Design review of a minibinder against a Floccifex CpXC domain-containing protein

Target, the CpXC domain-containing protein: MELTKIVCPKCQHKNTNKIFKQVTVDHLEKILNQSLFKFKCRQCGYEALLDYSLQYQDDDKKIVIYYVTNPEELNEVMDLLEDETVICETKGYICRVVCSQEDLIEKINIFNSGRDDRIIEIIKVFFYKQIQNEFQVDAIRYKDNEIQFYYQGFKQGSIPFEDSLYEQVSKQYPNLKQDVRIDFDWAVEAIL

Starting binder, 63 residues: MSNIEILFLYYILLVRFKALDEFIENLPNIESLEDGEEYVRPLFKRIGASEEKIEEAVEKARQ

The site combines helical residues of the target, including Phe126, Phe127, Gln130, Leu165 and Val169, with a strand carrying Ile159 and Pro160. The binder meets it mainly through its first helix, assisted by the second. Below, residues numbered above 120 are the target's and all others are the binder's. Every structure and outcome here is computed, and none has been measured.

Each variant is built on and compared with the template, the best design so far. The first carries E5D and R16E. Glu5 lies against Phe126, forms a salt bridge with Lys129 and makes a backbone hydrogen bond to Gln130, while Arg16 pairs with Glu134. The prediction places the variant about level with the template, which stays. Asp5 keeps its predecessor's contacts, but Glu16 loses the salt bridge, as expected for like charges. That bridge seems to contribute little.

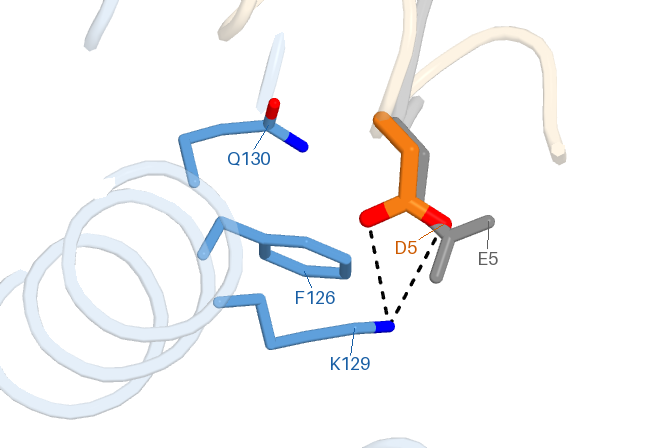
E5D beside target Phe126, Lys129 and Gln130, with the old side chain gray, the new one orange and target residues blue. Dashes in these pictures mark polar contacts in a single prediction; the text counts only contacts that most of the models share.

The next substitutions are L9Y, I12V and G36M. Leu9 grazes Gln130, Ile12 contacts Phe127, Gln130 and Ile159, and Gly36, in the third helix, has no steady target contact. The variant is predicted to be strongly affinity-enhancing and becomes the template. Tyr9 still only grazes Gln130, Val12 gives up Ile159, and Met36 stays off the target. Elsewhere, Pro28 reaches Ser164, Leu33 reaches Gln172 and Ile4 leaves Tyr173. The binder may seat better, though no single substitution can be credited.

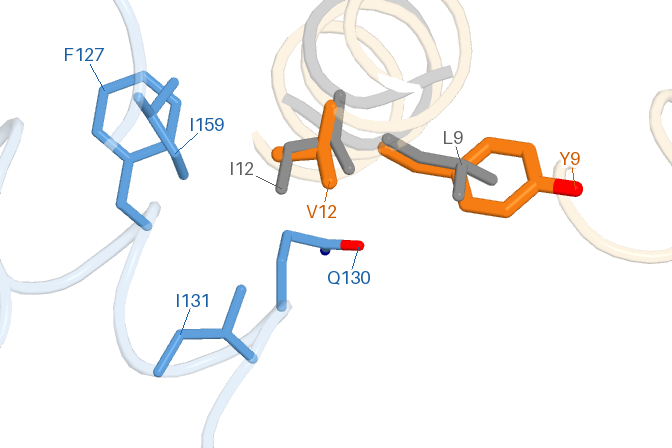
I12V and L9Y with target Phe127, Gln130, Ile131 and Ile159.

I4K, Y11N, R16K and I24H come together. Ile4 rests on Phe126, Val169 and Gln172. Tyr11 lies among Phe127, Ile159, Glu162 and Leu165 and hydrogen-bonds to the backbone of Pro160 and Glu162. Arg16 pairs with Glu134, and Ile24 touches Glu162. The variant is expected to fall far short of the template in binding, and has no reliable placement on the target. Putting a charge on a largely nonpolar patch and removing the tyrosine ring are both plausible causes.

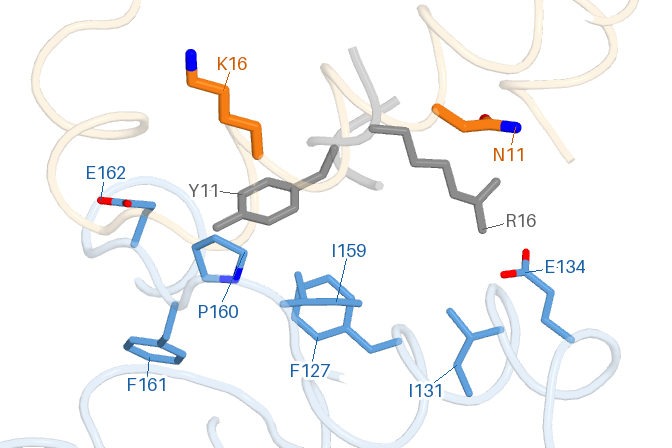
Y11N and R16K, overlaid on the template's pose, near target Phe127, Glu134, Ile159, Pro160 and Glu162.

Y9S and L27N alter Tyr9, at the edge of Gln130, and Leu27, a second-helix residue that contacts Ser164 and Gln168 and makes a backbone hydrogen bond to the latter. In short, the prediction is much worse. Ser9 gains a hydrogen bond to Gln130, but Asn27 holds no steady contact, Val15 leaves Pro160 and Pro28 leaves Ser164. The new bond apparently cannot make up for the lost packing.

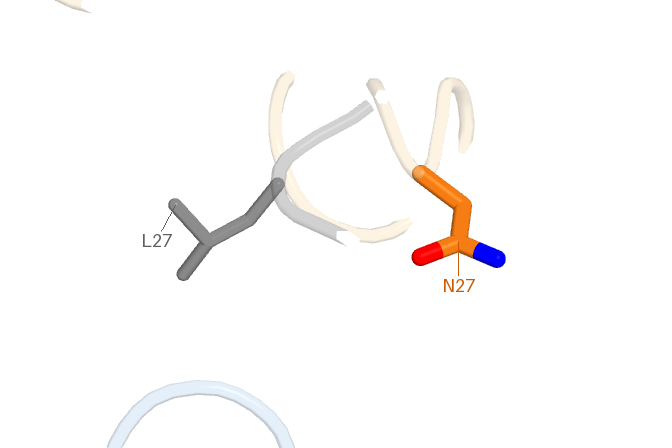
L27N, with the old binder overlaid on the new pose and no target residue near enough to draw.

Another variant combines E5R, F8Y, R16F and L27I. Phe8 sits among Ile123, Phe126, Phe127, Leu165 and Val169, Glu5 and Arg16 form the salt bridges to Lys129 and Glu134, and Leu27 meets Ser164 and Gln168. Swapped into the template, these changes severely impair predicted binding. The arrangement of the complex becomes uncertain. Tyr8 would bring a hydroxyl into a hydrophobic pocket and Arg5 would face a like charge, and either could be costly.

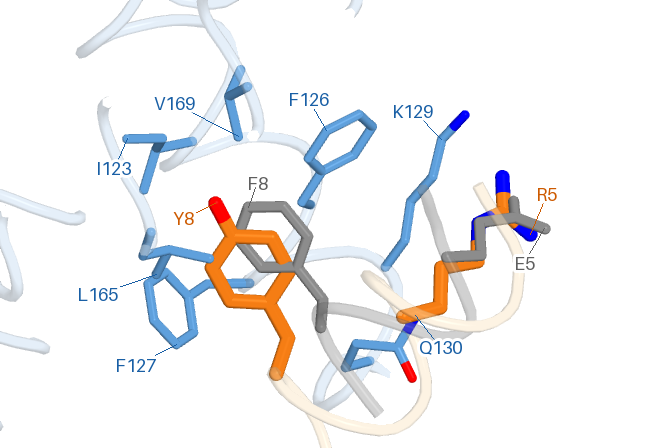
F8Y and E5R with target Ile123, Phe126, Phe127, Lys129, Leu165 and Val169.

Y9L and V12I restore the starting residues at Tyr9, beside Gln130, and Val12, against Phe127 and Gln130, while retaining Met36. The prediction places this variant far below the template. Leu9 grazes Gln130 and Ile12 regains Ile159. Met36 alone therefore seems insufficient for the earlier gain, which needs Tyr9, Val12 or both. The contacts do not explain why.

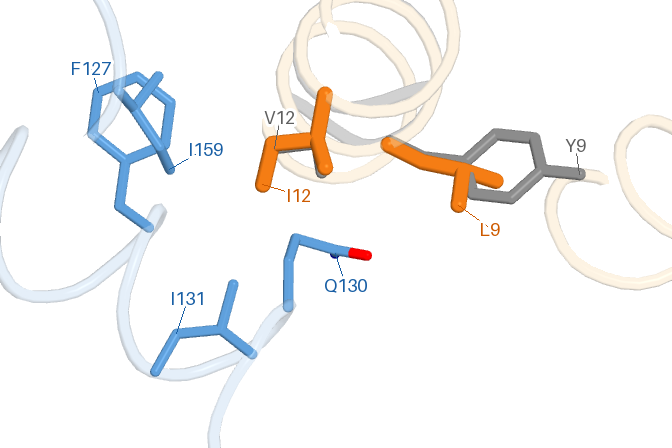
V12I and Y9L with target Phe127, Gln130, Ile131 and Ile159.

I4A, Y11R, V12I and L27V replace Ile4 on Phe126 and Val169, Tyr11 beside the target strand, Val12 on Phe127, and Leu27 on Ser164 and Gln168. The variant is predicted to be sharply affinity-lowering. No dependable complex emerges. The shorter side chains at 4 and 27 probably cover less surface, and a flexible, charged arginine is unlikely to mimic the tyrosine ring.

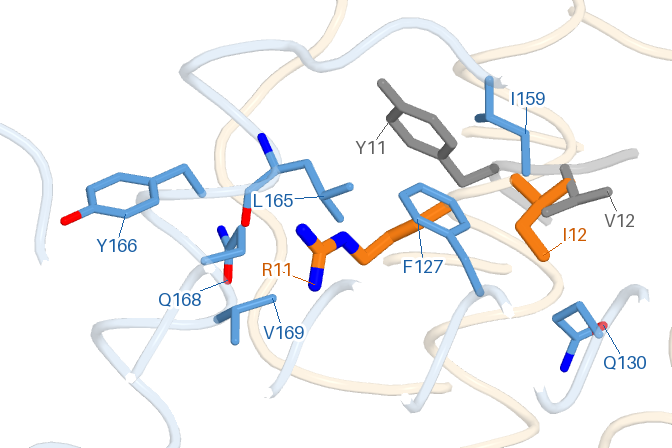
Y11R and V12I, overlaid on the template's pose, near target Phe127, Gln130, Ile159 and Leu165.

K18G changes the loop after the first helix, and Y39F changes the third helix. Neither old residue steadily touches the target. The variant is expected to surpass the template in binding, and takes its place. The new residues also stay off the target, and Ile30 loses its backbone hydrogen bond to Gln168. The benefit may lie in the binder's own fold, since glycine can ease a tight turn and phenylalanine suits burial.

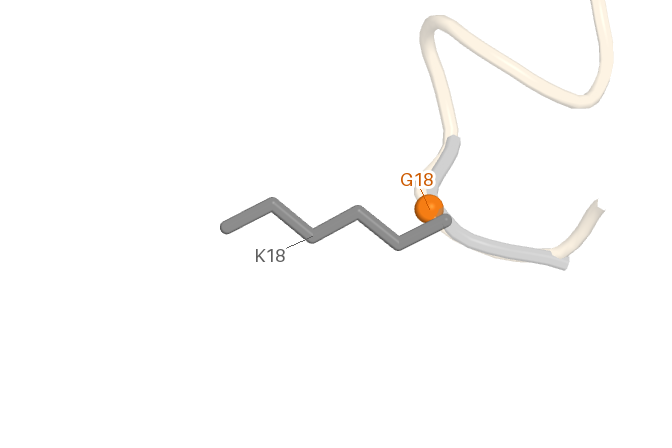
K18G, with no target residue near enough to draw.

I4Y, F8I and Y11H run along one face of the first helix, where Ile4 covers Phe126 and Val169, Phe8 fills the hydrophobic pocket and Tyr11 bonds to the target backbone. The predicted verdict is far worse. The binder finds no convincing position. Isoleucine lacks the flat ring of Phe8, and histidine probably cannot reach as far as the Tyr11 hydroxyl.

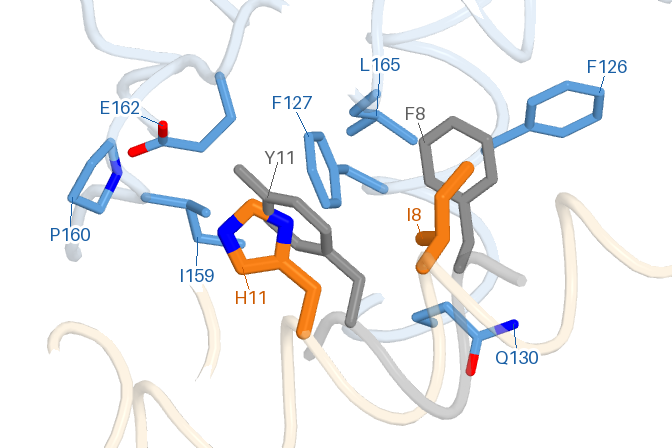
Y11H and F8I with target Phe126, Phe127, Ile159, Pro160, Glu162 and Leu165.

F8L, Y9V, V15L and L33K act on Phe8 in its pocket, Tyr9 beside Gln130, Val15 on Pro160 and Leu33 on Gln172. Together they greatly weaken modelled binding. Val9 rests on Gln130 and Leu15 adds Ile159, but Leu8 no longer reaches Ile123 or Val169, Lys33 leaves the target, and Tyr11 loses its hydrogen bond to Glu162. An underfilled pocket is a likely contributor.

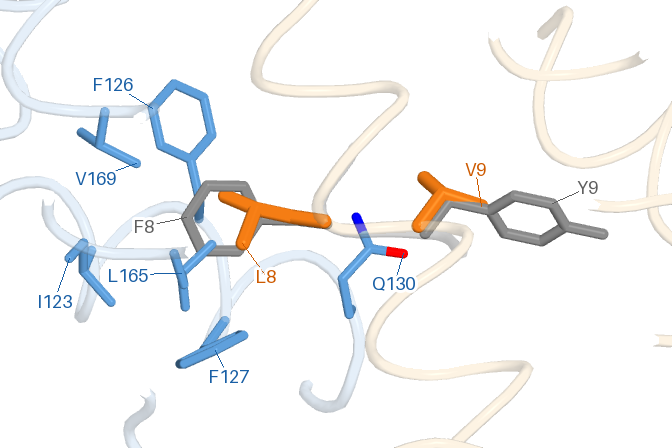
F8L and Y9V with target Ile123, Phe126, Phe127, Gln130, Leu165 and Val169.

I4V and L27Y shorten Ile4, on Phe126, Val169 and Gln172, and enlarge Leu27, on Ser164 and Gln168. The calculation puts the variant far below the template. Val4 loses Val169, Tyr27 adds Leu165, and Pro28 trades its Ser164 contact for a backbone hydrogen bond to Gln168. A gap over Val169 or a shift forced by the larger ring could be responsible.

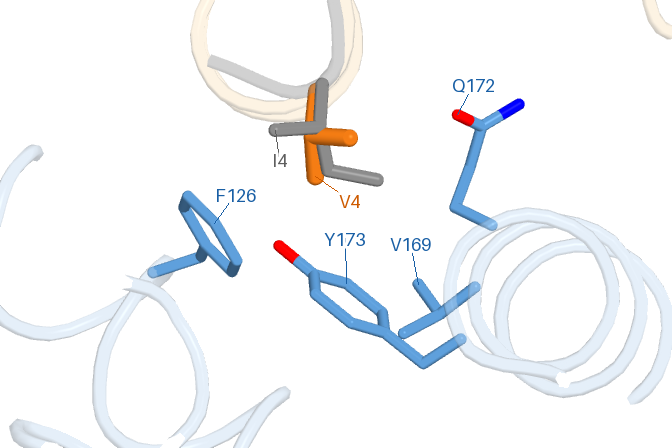
I4V with target Phe126, Val169, Gln172 and Tyr173.

I4Y, L27I, I30V and L33H revisit those positions, along with Ile30, which brushes Gln168, and Leu33, which meets Gln172. The variant is predicted to lower affinity substantially. Tyr4 hydrogen-bonds to the Gln168 backbone but loses Val169. Ile27 keeps the packing without the backbone bond, Val30 still brushes Gln168, and His33 leaves the target. Losing Val169 with both a smaller and a larger residue suggests that shape matters at position 4.

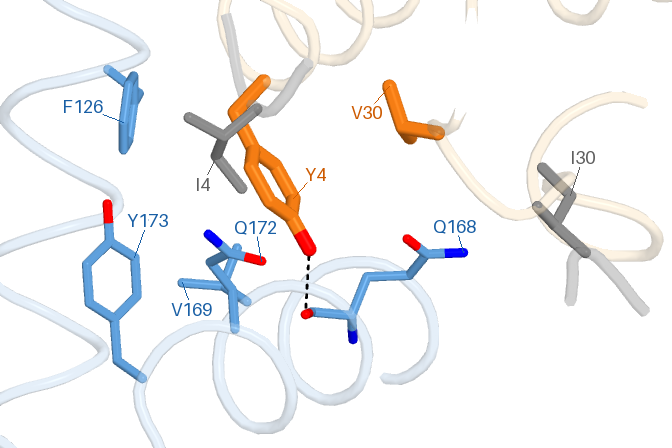
I4Y and I30V with target Phe126, Gln168, Val169, Gln172 and Tyr173.

D21K, L33P, I47A and A57I are spread over the second, third and fourth helices. Of the old residues, only Leu33 steadily contacts the target, at Gln172. The variant is expected to bind better than the template and replaces it. None of the new residues holds a target contact, and Pro28 leaves Ser164, so the contacts do not explain the gain. The Leu33 contact appears dispensable.

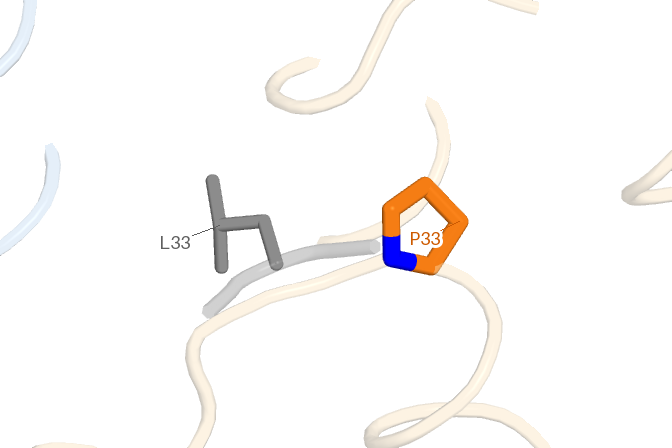
L33P, with the old binder overlaid on the new pose and no target residue near enough to draw.

L7H and I24Y replace Leu7, against Leu165, and Ile24, against Glu162. In a word, the prediction is worse. His7 keeps Leu165 and adds a hydrogen bond to Gln168, and Tyr24 adds Ser164. However, Leu20 leaves Pro160, and Leu27 loses its packing against Ser164 and Gln168. The new rings may nudge the second helix out of place.

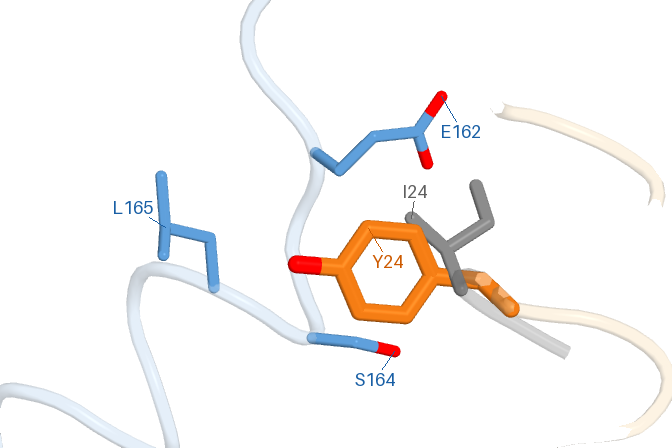
I24Y with target Glu162, Ser164 and Leu165.

V12N, I24Y and P28Y change Val12 on Phe127 and Gln130, Ile24 on Glu162, and Pro28, which skims Gln168. Introduced into the template, they heavily impair predicted binding. Both tyrosines form hydrogen bonds with Ser164 involving backbone atoms, and Tyr28 reaches Glu167. Asn12 loses Phe127, however, and Tyr11 loses its packing on Glu162. Added contacts at the rim seem a poor exchange for nonpolar contact with Phe127.

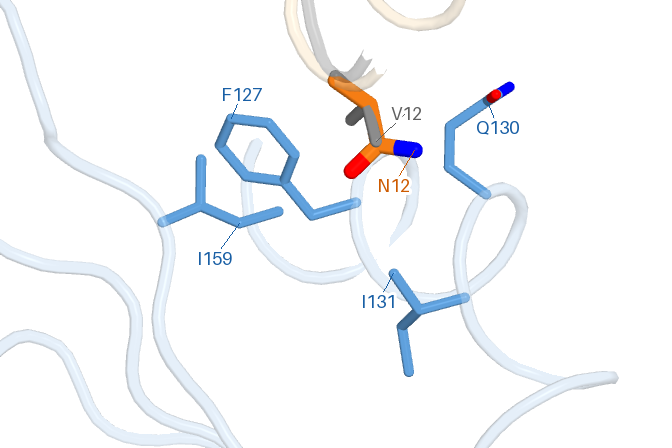
V12N with target Phe127, Gln130, Ile131 and Ile159.

Y9M, Y11D and L27M replace Tyr9 beside Gln130, Tyr11 between Phe127 and Glu162, and Leu27 on Ser164 and Gln168. The prediction places the variant far below the template, without a trustworthy bound arrangement. Asp11 would remove the ring and put a negative charge near Glu162, though the methionines may also contribute.

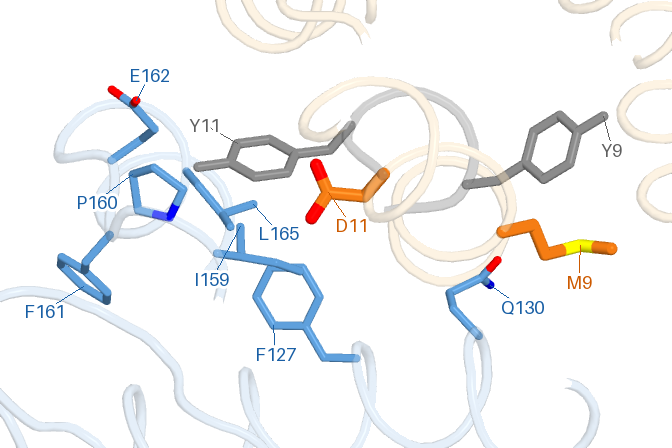
Y11D and Y9M with target Phe127, Gln130, Ile159, Pro160, Glu162 and Leu165.

The best design overall carries L9Y, I12V, K18G, D21K, L33P, G36M, Y39F, I47A and A57I. It is predicted to bind far better than the starting design, with a confidently modelled interface.

Final binder: MSNIEILFYYYVLLVRFGALKEFIENLPNIESPEDMEEFVRPLFKRAGASEEKIEEIVEKARQ

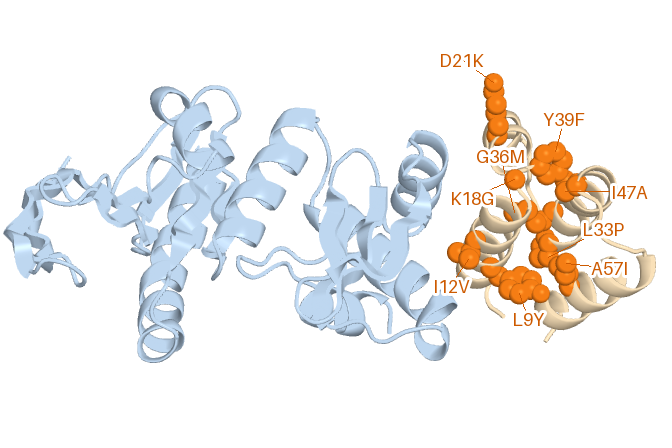
The final complex, with the target pale blue, the binder pale orange and side chains that differ from the start as orange spheres.

For this target, the predictions favor a largely nonpolar helix face built around Ile4, Phe8 and Tyr11. Position 4 suits an aliphatic side chain that reaches Val169, position 8 a plain aromatic ring spanning Ile123, Phe126, Phe127, Leu165 and Val169, and position 11 a ring that both packs and hydrogen-bonds to the backbone of Pro160 and Glu162. Every variant that replaces Tyr11 lacks a reliable pose. Tyr9 and the small, nonpolar Val12 are best kept together, with aliphatic support from Leu7, Val15, Leu20, Ile24 and Leu27. An acidic residue at 5 complements Lys129, while the Arg16 salt bridge looks optional.

The predictions disfavor charge or added polarity on the hydrophobic patch, smaller residues at 4 and 8, bulky rings at 24 and 27, and trading packing for peripheral hydrogen bonds. Because every variant combines substitutions, these preferences are inferred from patterns. The predicted gains all come with the central residues intact and mostly involve positions with little or no target contact, so the rest of the binder is a promising place for further changes.